The target is the DUF4304 domain-containing protein from Streptococcus suis.

Target sequence: MESKEFKKIVSEVLLQNGFTIKHRKYCLEDDSLIVFINFQKSNFSNSYYINYYFMIKSLHSKIQKLVIKDKDFEGRIHHYTLSGKTSGDFNLDEVYHEDIKYSIQKGIDKKLNQHLMKE

Starting binder sequence: MSKKEEILIIIDEAFEVLGKVLRRRLKIDDPEPFAISFKDSKGKIHKVSREEDLEKMSEEEIEEFLKKLKEILEELELIDKN

The two are predicted to dock like this:
Amino acid sequence: MESKEFKKIVSEVLLQNGFTIKHRKYCLEDDSLIVFINFQKSNFSNSYYINYYFMIKSLHSKIQKLVIKDKDFEGRIHHYTLSGKTSGDFNLDEVYHEDIKYSIQKGIDKKLNQHLMKE
Amino acid sequence: MSKKEEILIIIDEAFEVLGKVLRRRLKIDDPEPFAISFKDSKGKIHKVSREEDLEKMSEEEIEEFLKKLKEILEELELIDKN
Repeated sequence: MESKEFKKIVSEVLLQNGFTIKHRKYCLEDDSLIVFINFQKSNFSNSYYINYYFMIKSLHSKIQKLVIKDKDFEGRIHHYTLSGKTSGDFNLDEVYHEDIKYSIQKGIDKKLNQHLMKE
Repeated sequence: MSKKEEILIIIDEAFEVLGKVLRRRLKIDDPEPFAISFKDSKGKIHKVSREEDLEKMSEEEIEEFLKKLKEILEELELIDKN
């Protein structure tokens, strides 16, 4: 899978879940909190990591530009395959569209996994 | 109790309150994995989630982290009330 196609799939899911694009990052925020997500290209394989970062606004004197070094918490959206395997990276030589969509949705909202409905 | 033990307890509390806040305010149910990011007074960035991460830190770095962690928990609890 090409990098542009991968990023488009991830972007679509994030935007459908209320994220907006600010300063070249996917952001979700209220008056006290910011969550932002970015892509990180692997130095070791044809892979991406999808990182999320969280900031408590009151702990930072300036929030004019989202800076990863100012994060208070961080995490990583994992790649989940339909076969039940988990990895920290999305290897573009092995990814499947539905696995990407499932992985991003699971990383944002675990309620999708609690729904037993669907044939 | 040791400072490392106190830190691990406060980390667990911070993750619990963070989960409540994210679910209620931003509709993010359970983002995994969690780590706390800490920039010390010398500009070095630490990623702390478990005990082995603390074992790599100096006593000075642990003291700075404990102070920051208490500040984070206090702010999260305030946000959780509102």

All structures and binding effects described here are computed predictions, not measurements.

## Mutant 1: I28L

Binder Ile28 lies in a loop, against the target's Leu28 and Val35. Changing it to leucine is predicted to leave the complex about as stable as before. Leucine keeps both contacts and adds target Phe19 and Ile108, apparently to no net benefit. The starting sequence remains the working design.

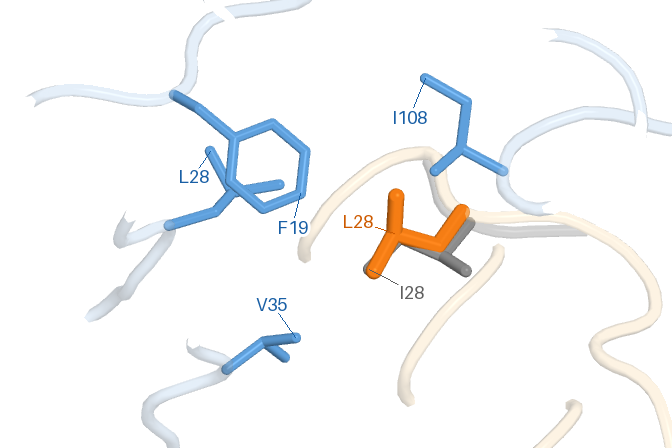
I28L beside target Phe19, Leu28, Val35 and Ile108, with the old side chain gray, the new one orange and target residues blue. In every panel, a dashed line is a polar contact in that particular model; the text follows the consensus of the predictions, so the two can differ.

## Mutant 2: I36T

Ile36, on the binder's first strand, rests against target Phe73. With threonine here, expected binding is essentially unchanged, and the edit is not kept. The smaller residue only grazes target Asp72 and Phe73, suggesting that this particular packing contributes little.

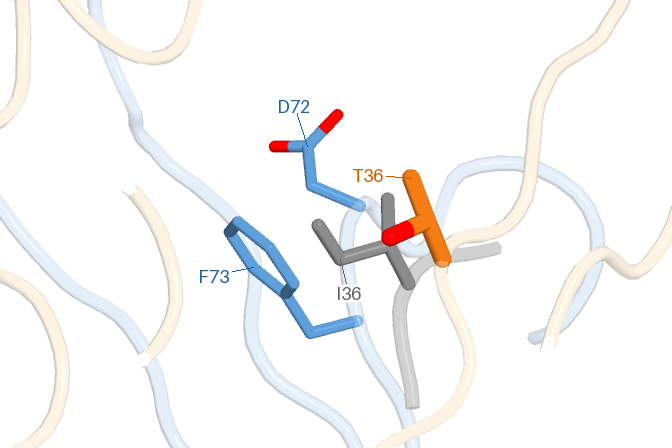
I36T with target Asp72 and Phe73.

## Mutant 3: F34P

Phe34, on the same binder strand, just brushes target Glu74. Proline in its place is predicted to destabilize the complex and is set aside. It meets target Tyr52 and Phe73, but binder Pro31 stops packing against Tyr52. Rigid and lacking a backbone NH, proline probably suits this strand poorly.

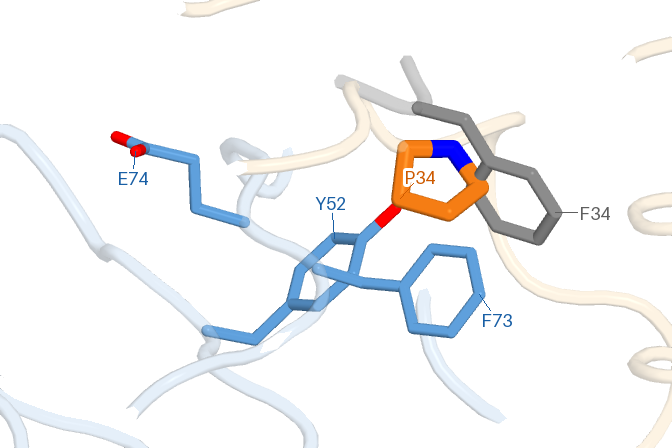
F34P with target Tyr52, Phe73 and Glu74.

## Mutant 4: L18W

Leu18, in the binder's first helix, contacts target Phe54 and Phe73. The tryptophan mutant is expected to be a far weaker binder and is discarded. No reliable bound arrangement emerges, so its contacts are unknown, but the indole may be too large for the space leucine fills.

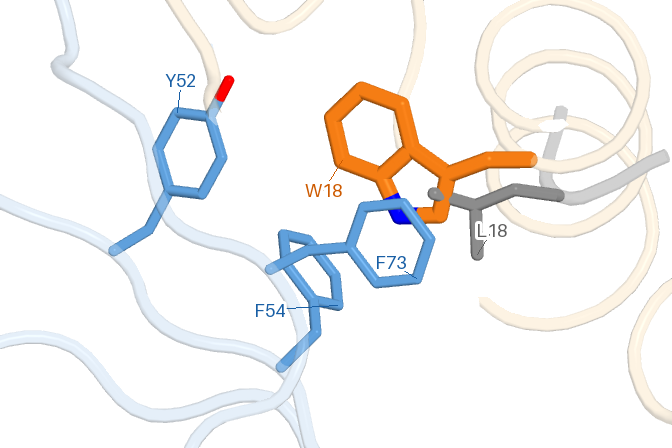
L18W with target Tyr52, Phe54 and Phe73.

## Mutant 5: R25K, L26M, A35E

In the binder's first helix, Arg25 forms salt bridges with target Asp30 and Asp31 and hydrogen-bonds to Ser32, while Leu26 touches target Leu28, Glu29, Asp30 and Leu33. Binder Ala35 pairs its backbone with target Glu74. Together the edits are predicted to destabilize the complex, and none is kept.

Lys25 retains the salt bridges but loses the hydrogen bond, and Met26 trades target Asp30 for Val35. Glu35 brings a negative charge near target Glu74, a plausible penalty, although it is not tested alone.

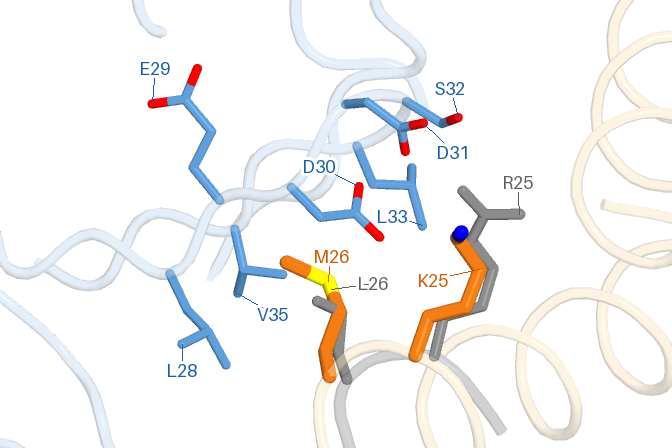
L26M and R25K with target Leu28, Asp30, Asp31, Ser32 and Val35.

## Mutant 6: D29H, A35Y, L76Y

The binder's loop residue Asp29 touches target Lys110 and the like-charged Asp109. Its Ala35 pairs with target Glu74, and Leu76, in its third helix, meets target Ile56 and Phe73. This mutant is expected to be a weaker binder, so the working design stands.

His29 gains a backbone hydrogen bond to target Ile108, Tyr35 leans on Glu74, and Tyr76 also reaches Leu33. Binder Arg25 loses its bond to target Ser32, but the contacts do not clearly explain the decline.

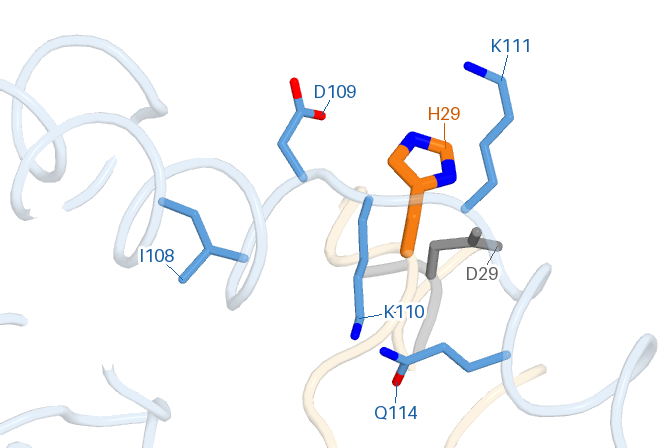
D29H with target Ile108, Asp109, Lys110 and Lys111.

## Mutant 7: D30N, P31M, I72K

In the binder's loop, Asp30 forms a salt bridge with target Lys110, and Pro31 contacts target Tyr52 through packing and a backbone hydrogen bond. Ile72, in the third helix, touches target Phe73. The combination is predicted to stabilize the complex and becomes the working design.

Asn30 exchanges the salt bridge for a hydrogen bond to the backbone of target Lys106. Met31 lies against the hydrophobic side chains of target Val35, Tyr52 and Phe54. Lys72 leaves Phe73 to touch target Leu59 and form a salt bridge with target Asp72. Each could help, but their contributions cannot be separated here.

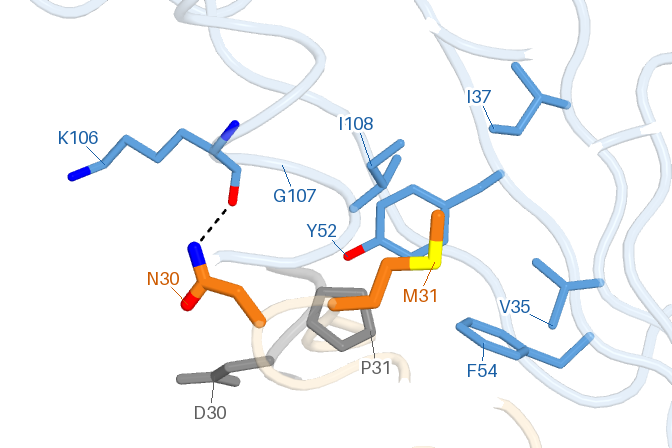
P31M and D30N with target Val35, Tyr52, Phe54 and Lys106.

## Mutant 8: R25V, F34P, S37V

Binder Arg25 holds target Asp30, Asp31 and Ser32. Binder Phe34 now pairs its backbone with target Glu74, while Ser37 pairs with Asp72 and hydrogen-bonds to Glu74. These edits are predicted to destabilize the complex severely and are dropped.

Val25 has no salt bridges, Pro34 loses the backbone bond, and Val37 keeps its pairing but loses the bond to Glu74. The binder shifts, taking its Ala14 and Phe15 off target Phe73. Losing several polar anchors at once probably accounts for this.

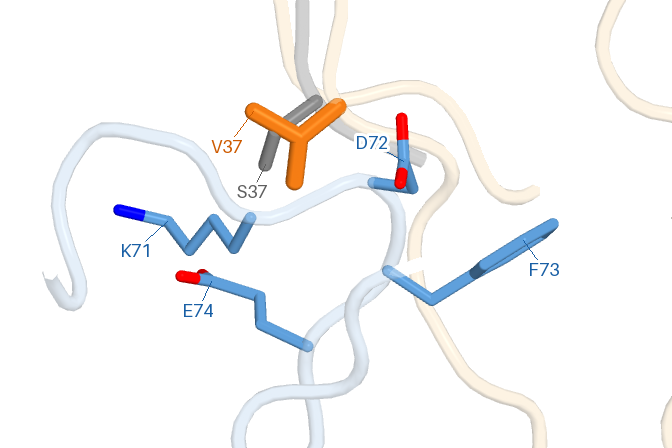
S37V with target Lys71, Asp72, Phe73 and Glu74.

## Mutant 9: I45M

Ile45, on the binder's second strand, contacts target Lys69. Methionine makes no appreciable difference to predicted stability and is not adopted. It touches the same lysine, seemingly replacing one peripheral contact with an equivalent one.

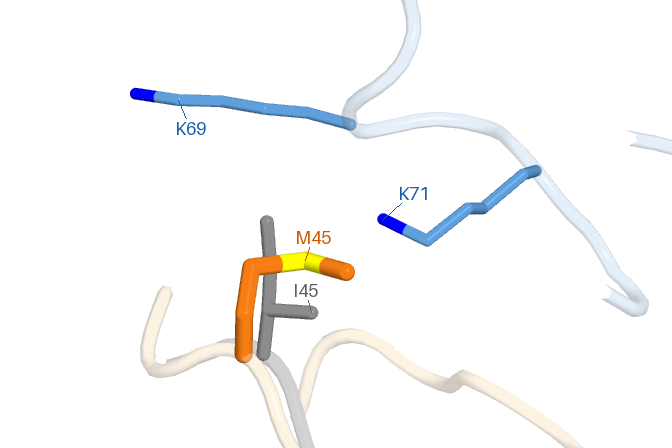
I45M with target Lys69 and Lys71.

## Mutant 10: L22W

Leu22, in the binder's first helix, sits against target Phe54. Tryptophan is expected to give a weaker binder, so leucine stays. The larger ring still contacts only Phe54, and its bulk may crowd the site.

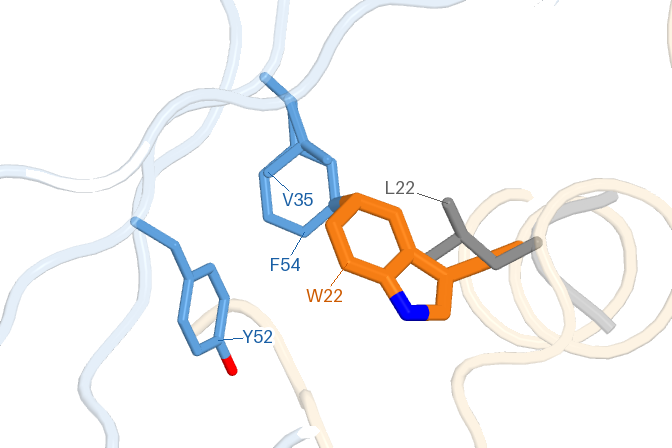
L22W with target Val35, Tyr52 and Phe54.

## Mutant 11: M31T

Binder Met31 touches target Val35, Tyr52 and Phe54. The threonine mutant is expected to bind about equally well, leaving the working design unchanged. Thr31 keeps both aromatic contacts, while binder Ile28 takes over the contact with Val35. Methionine's extra length therefore seems dispensable.

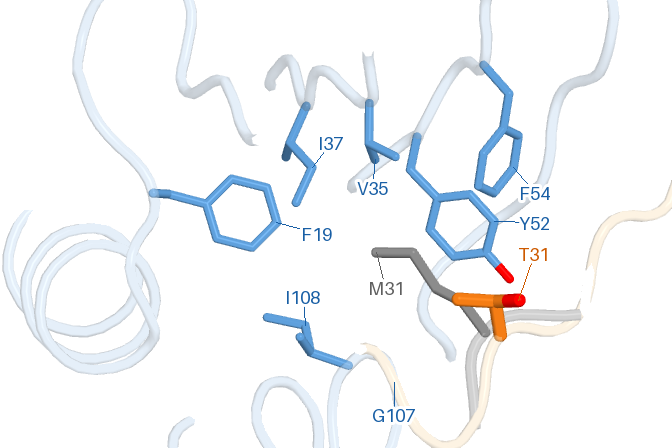
M31T with target Val35, Tyr52 and Phe54.

## Mutant 12: I45T

This edit puts threonine in place of binder Ile45, the neighbor of target Lys69. Predicted stability holds level, and isoleucine is retained. Threonine scarcely reaches the lysine, which suggests that the contact matters little.

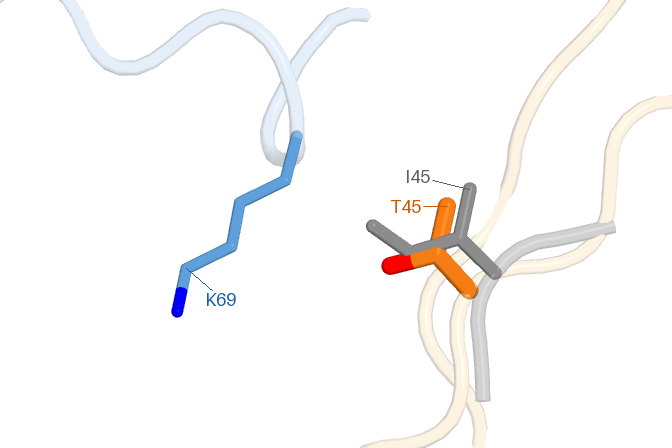
I45T with target Lys69.

## Mutant 13: P33A

The binder's loop residue Pro33 only skims target Tyr52, Phe54 and Phe73 through Gly75. Alanine is predicted neither to stabilize nor to destabilize the complex, and is not carried forward. It settles against Phe73, so the proline ring appears unnecessary.

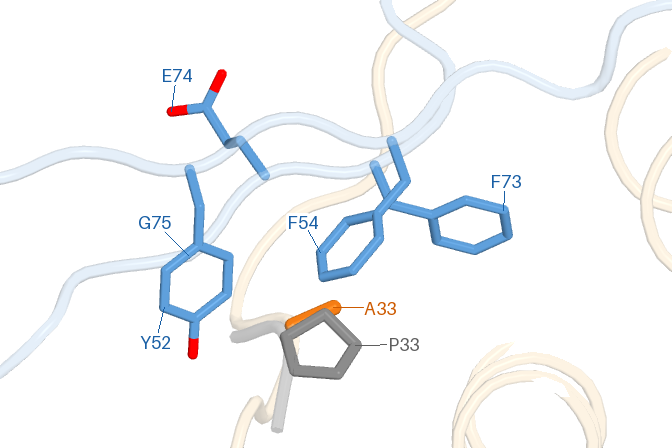
P33A with target Tyr52, Phe54, Phe73, Glu74 and Gly75.

## Mutant 14: R25K, A35K, I79M

Binder Arg25 engages target Asp30, Asp31 and Ser32, Ala35 pairs with target Glu74, and Ile79, in the third helix, touches target Ser32. Expected binding stays much the same, and the working design is unaltered.

Lys25 preserves both salt bridges without the Ser32 bond, Lys35 keeps the backbone pairing, and Met79 adds target Ile56. Lysine thus seems adequate at position 25, pointing to L26M or A35E as the likelier liability in mutant 5.

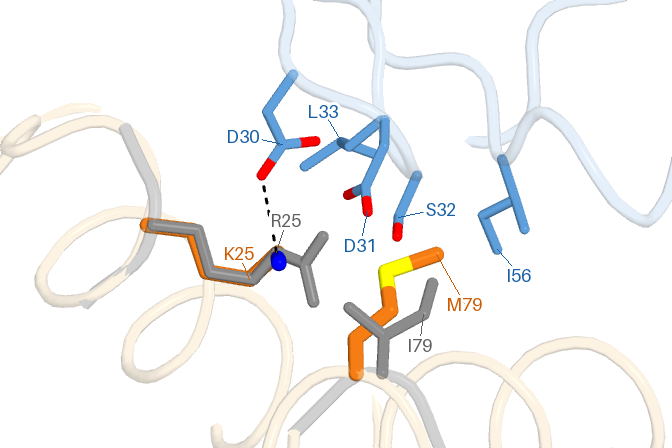
R25K and I79M with target Asp30, Asp31, Ser32 and Ile56.

## Mutant 15: F34E

Binder Phe34 pairs its backbone with target Glu74 and lies along Glu74, Gly75 and Arg76. With glutamate here, the mutant is expected to be a stronger binder, and it becomes the working design.

Glu34 keeps the pairing and adds hydrogen bonds to target His78 and the backbone of Arg76. Binder Pro33 also closes onto target Phe73. The carboxylate likely suits this polar patch because it accepts hydrogen bonds that a phenyl ring cannot.

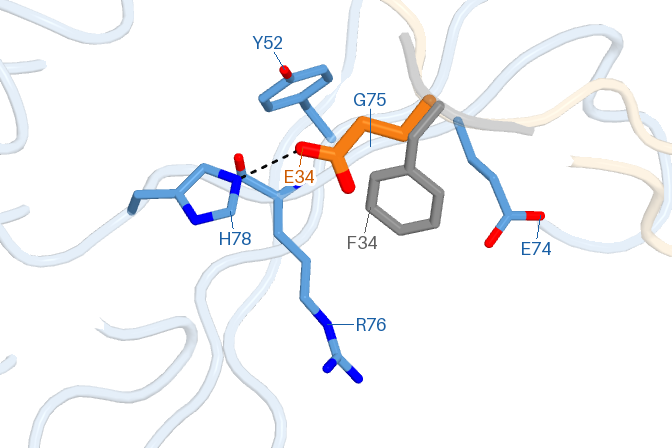
F34E with target Glu74, Gly75, Arg76 and His78.

## Mutant 16: I28W, M31I, I36F

Binder Ile28 touches target Leu28, Met31 now spans target Val35, Ile37, Tyr52, Phe54 and Ile108, and Ile36 meets target Phe73. A large destabilization of the complex is predicted, and the edits are rejected.

Trp28 moves into much of the space Met31 occupied and hydrogen-bonds to the backbone of target Gly107. Ile31 retains only Tyr52 and Phe54, and Phe36 stays on Phe73. Since the shorter threonine was tolerated at position 31, crowding by the new rings is a reasonable guess.

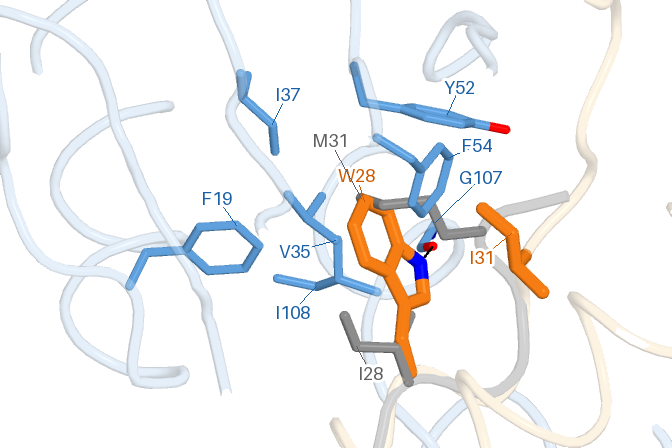
I28W and M31I with target Phe19, Val35, Ile37, Tyr52, Phe54 and Ile108.

## Mutant 17: L26Y, I28M, D29E

Binder Leu26 touches target Glu29 and Asp30, and its backbone hydrogen-bonds to Lys110. Binder Ile28 and Asp29 contact target Leu28 and Asp109, respectively. The result is expected to be a weaker binder and is not kept.

Tyr26 hydrogen-bonds to target Asp30 and Leu33 but loses the Lys110 bond. Met28 adds target Phe19 and Ile108, and Glu29 stays by Asp109. Meanwhile binder Val21 and Met31 part from target Leu33 and Val35, so the new contacts may come at the expense of existing packing.

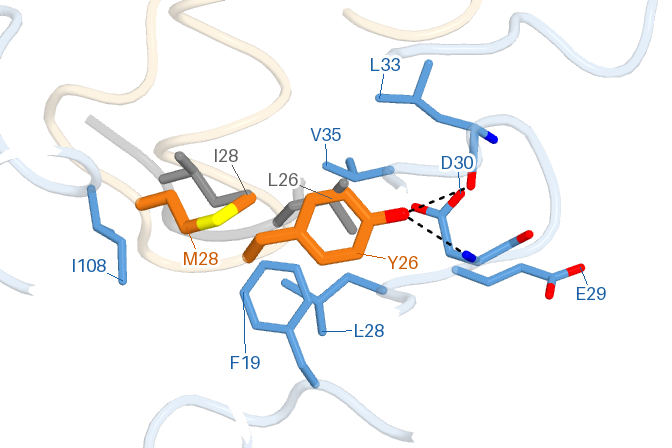
L26Y and I28M with target Phe19, Leu28, Asp30, Leu33 and Ile108.

## Mutant 18: L26N, M31V, K72D

Binder Leu26 borders target Glu29 and Asp30 and bonds to Lys110, Met31 covers the hydrophobic patch around target Tyr52, and Lys72 forms a salt bridge with target Asp72. These edits are predicted to destabilize the complex greatly, so the working design stands.

Asn26 makes only faint contacts, and Val31 loses target Val35 and Ile37. The binder's new Asp72 faces the target's Asp72, although binder Lys68 supplies a replacement salt bridge. Repulsion and thinner packing may both contribute.

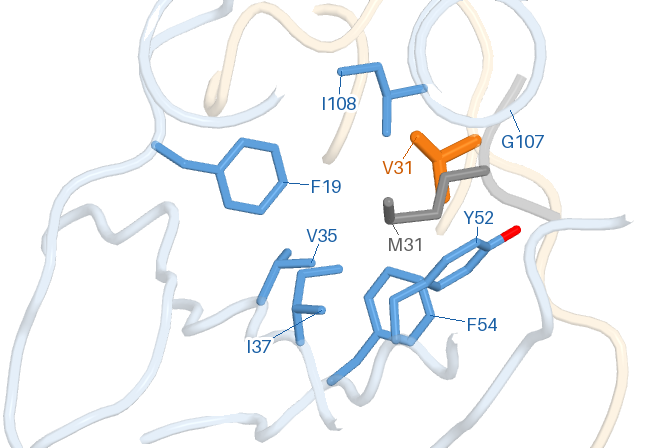
M31V with target Val35, Ile37, Tyr52, Phe54 and Ile108.

## What the target wants

The best design is mutant 15, which carries D30N, P31M, F34E and I72K and is expected to be a far stronger binder than the starting sequence.

Final binder sequence: MSKKEEILIIIDEAFEVLGKVLRRRLKIDNMEPEAISFKDSKGKIHKVSREEDLEKMSEEEIEEFLKKLKEKLEELELIDKN

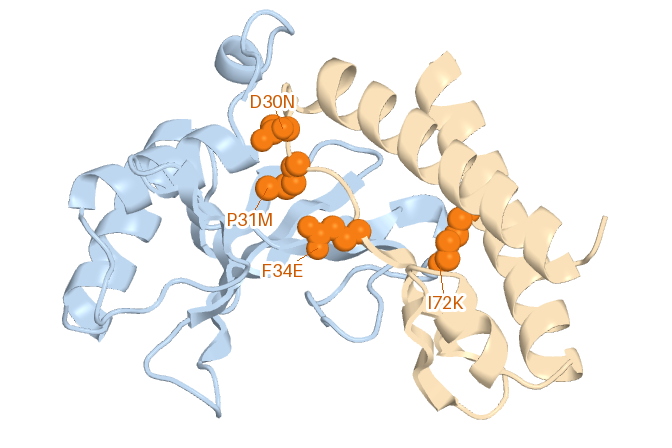
The final complex, with the target pale blue, the binder pale orange and side chains that differ from the start as orange spheres.

The predictions favor a hydrophobic center, with binder Ala14, Phe15, Leu18, Leu22 and Leu76 covering target Phe54 and Phe73. Positions 18 and 22 prefer leucine to tryptophan. Alongside, binder residues 34, 35 and 37 pair their backbones with the target's strand at Asp72 and Glu74. Position 34 is best served by glutamate, which bonds to target Arg76 and His78, and proline there is disfavored.

Around this center, the modelled interface favors arginine or lysine at binder position 25, facing target Asp30 and Asp31. Asn30, Met31 and Lys72 are supported as a set, with threonine also acceptable at 31. Binder positions 33 and 45 tolerate the changes tried, as do 28 and 36 when the new residue is no larger.

Evidence from combined edits, which is less certain, argues for keeping binder Leu26 and Ser37. It also argues against large rings at 28 and 36, and against acidic residues at 35 and 72, where they would face the target's own carboxylates.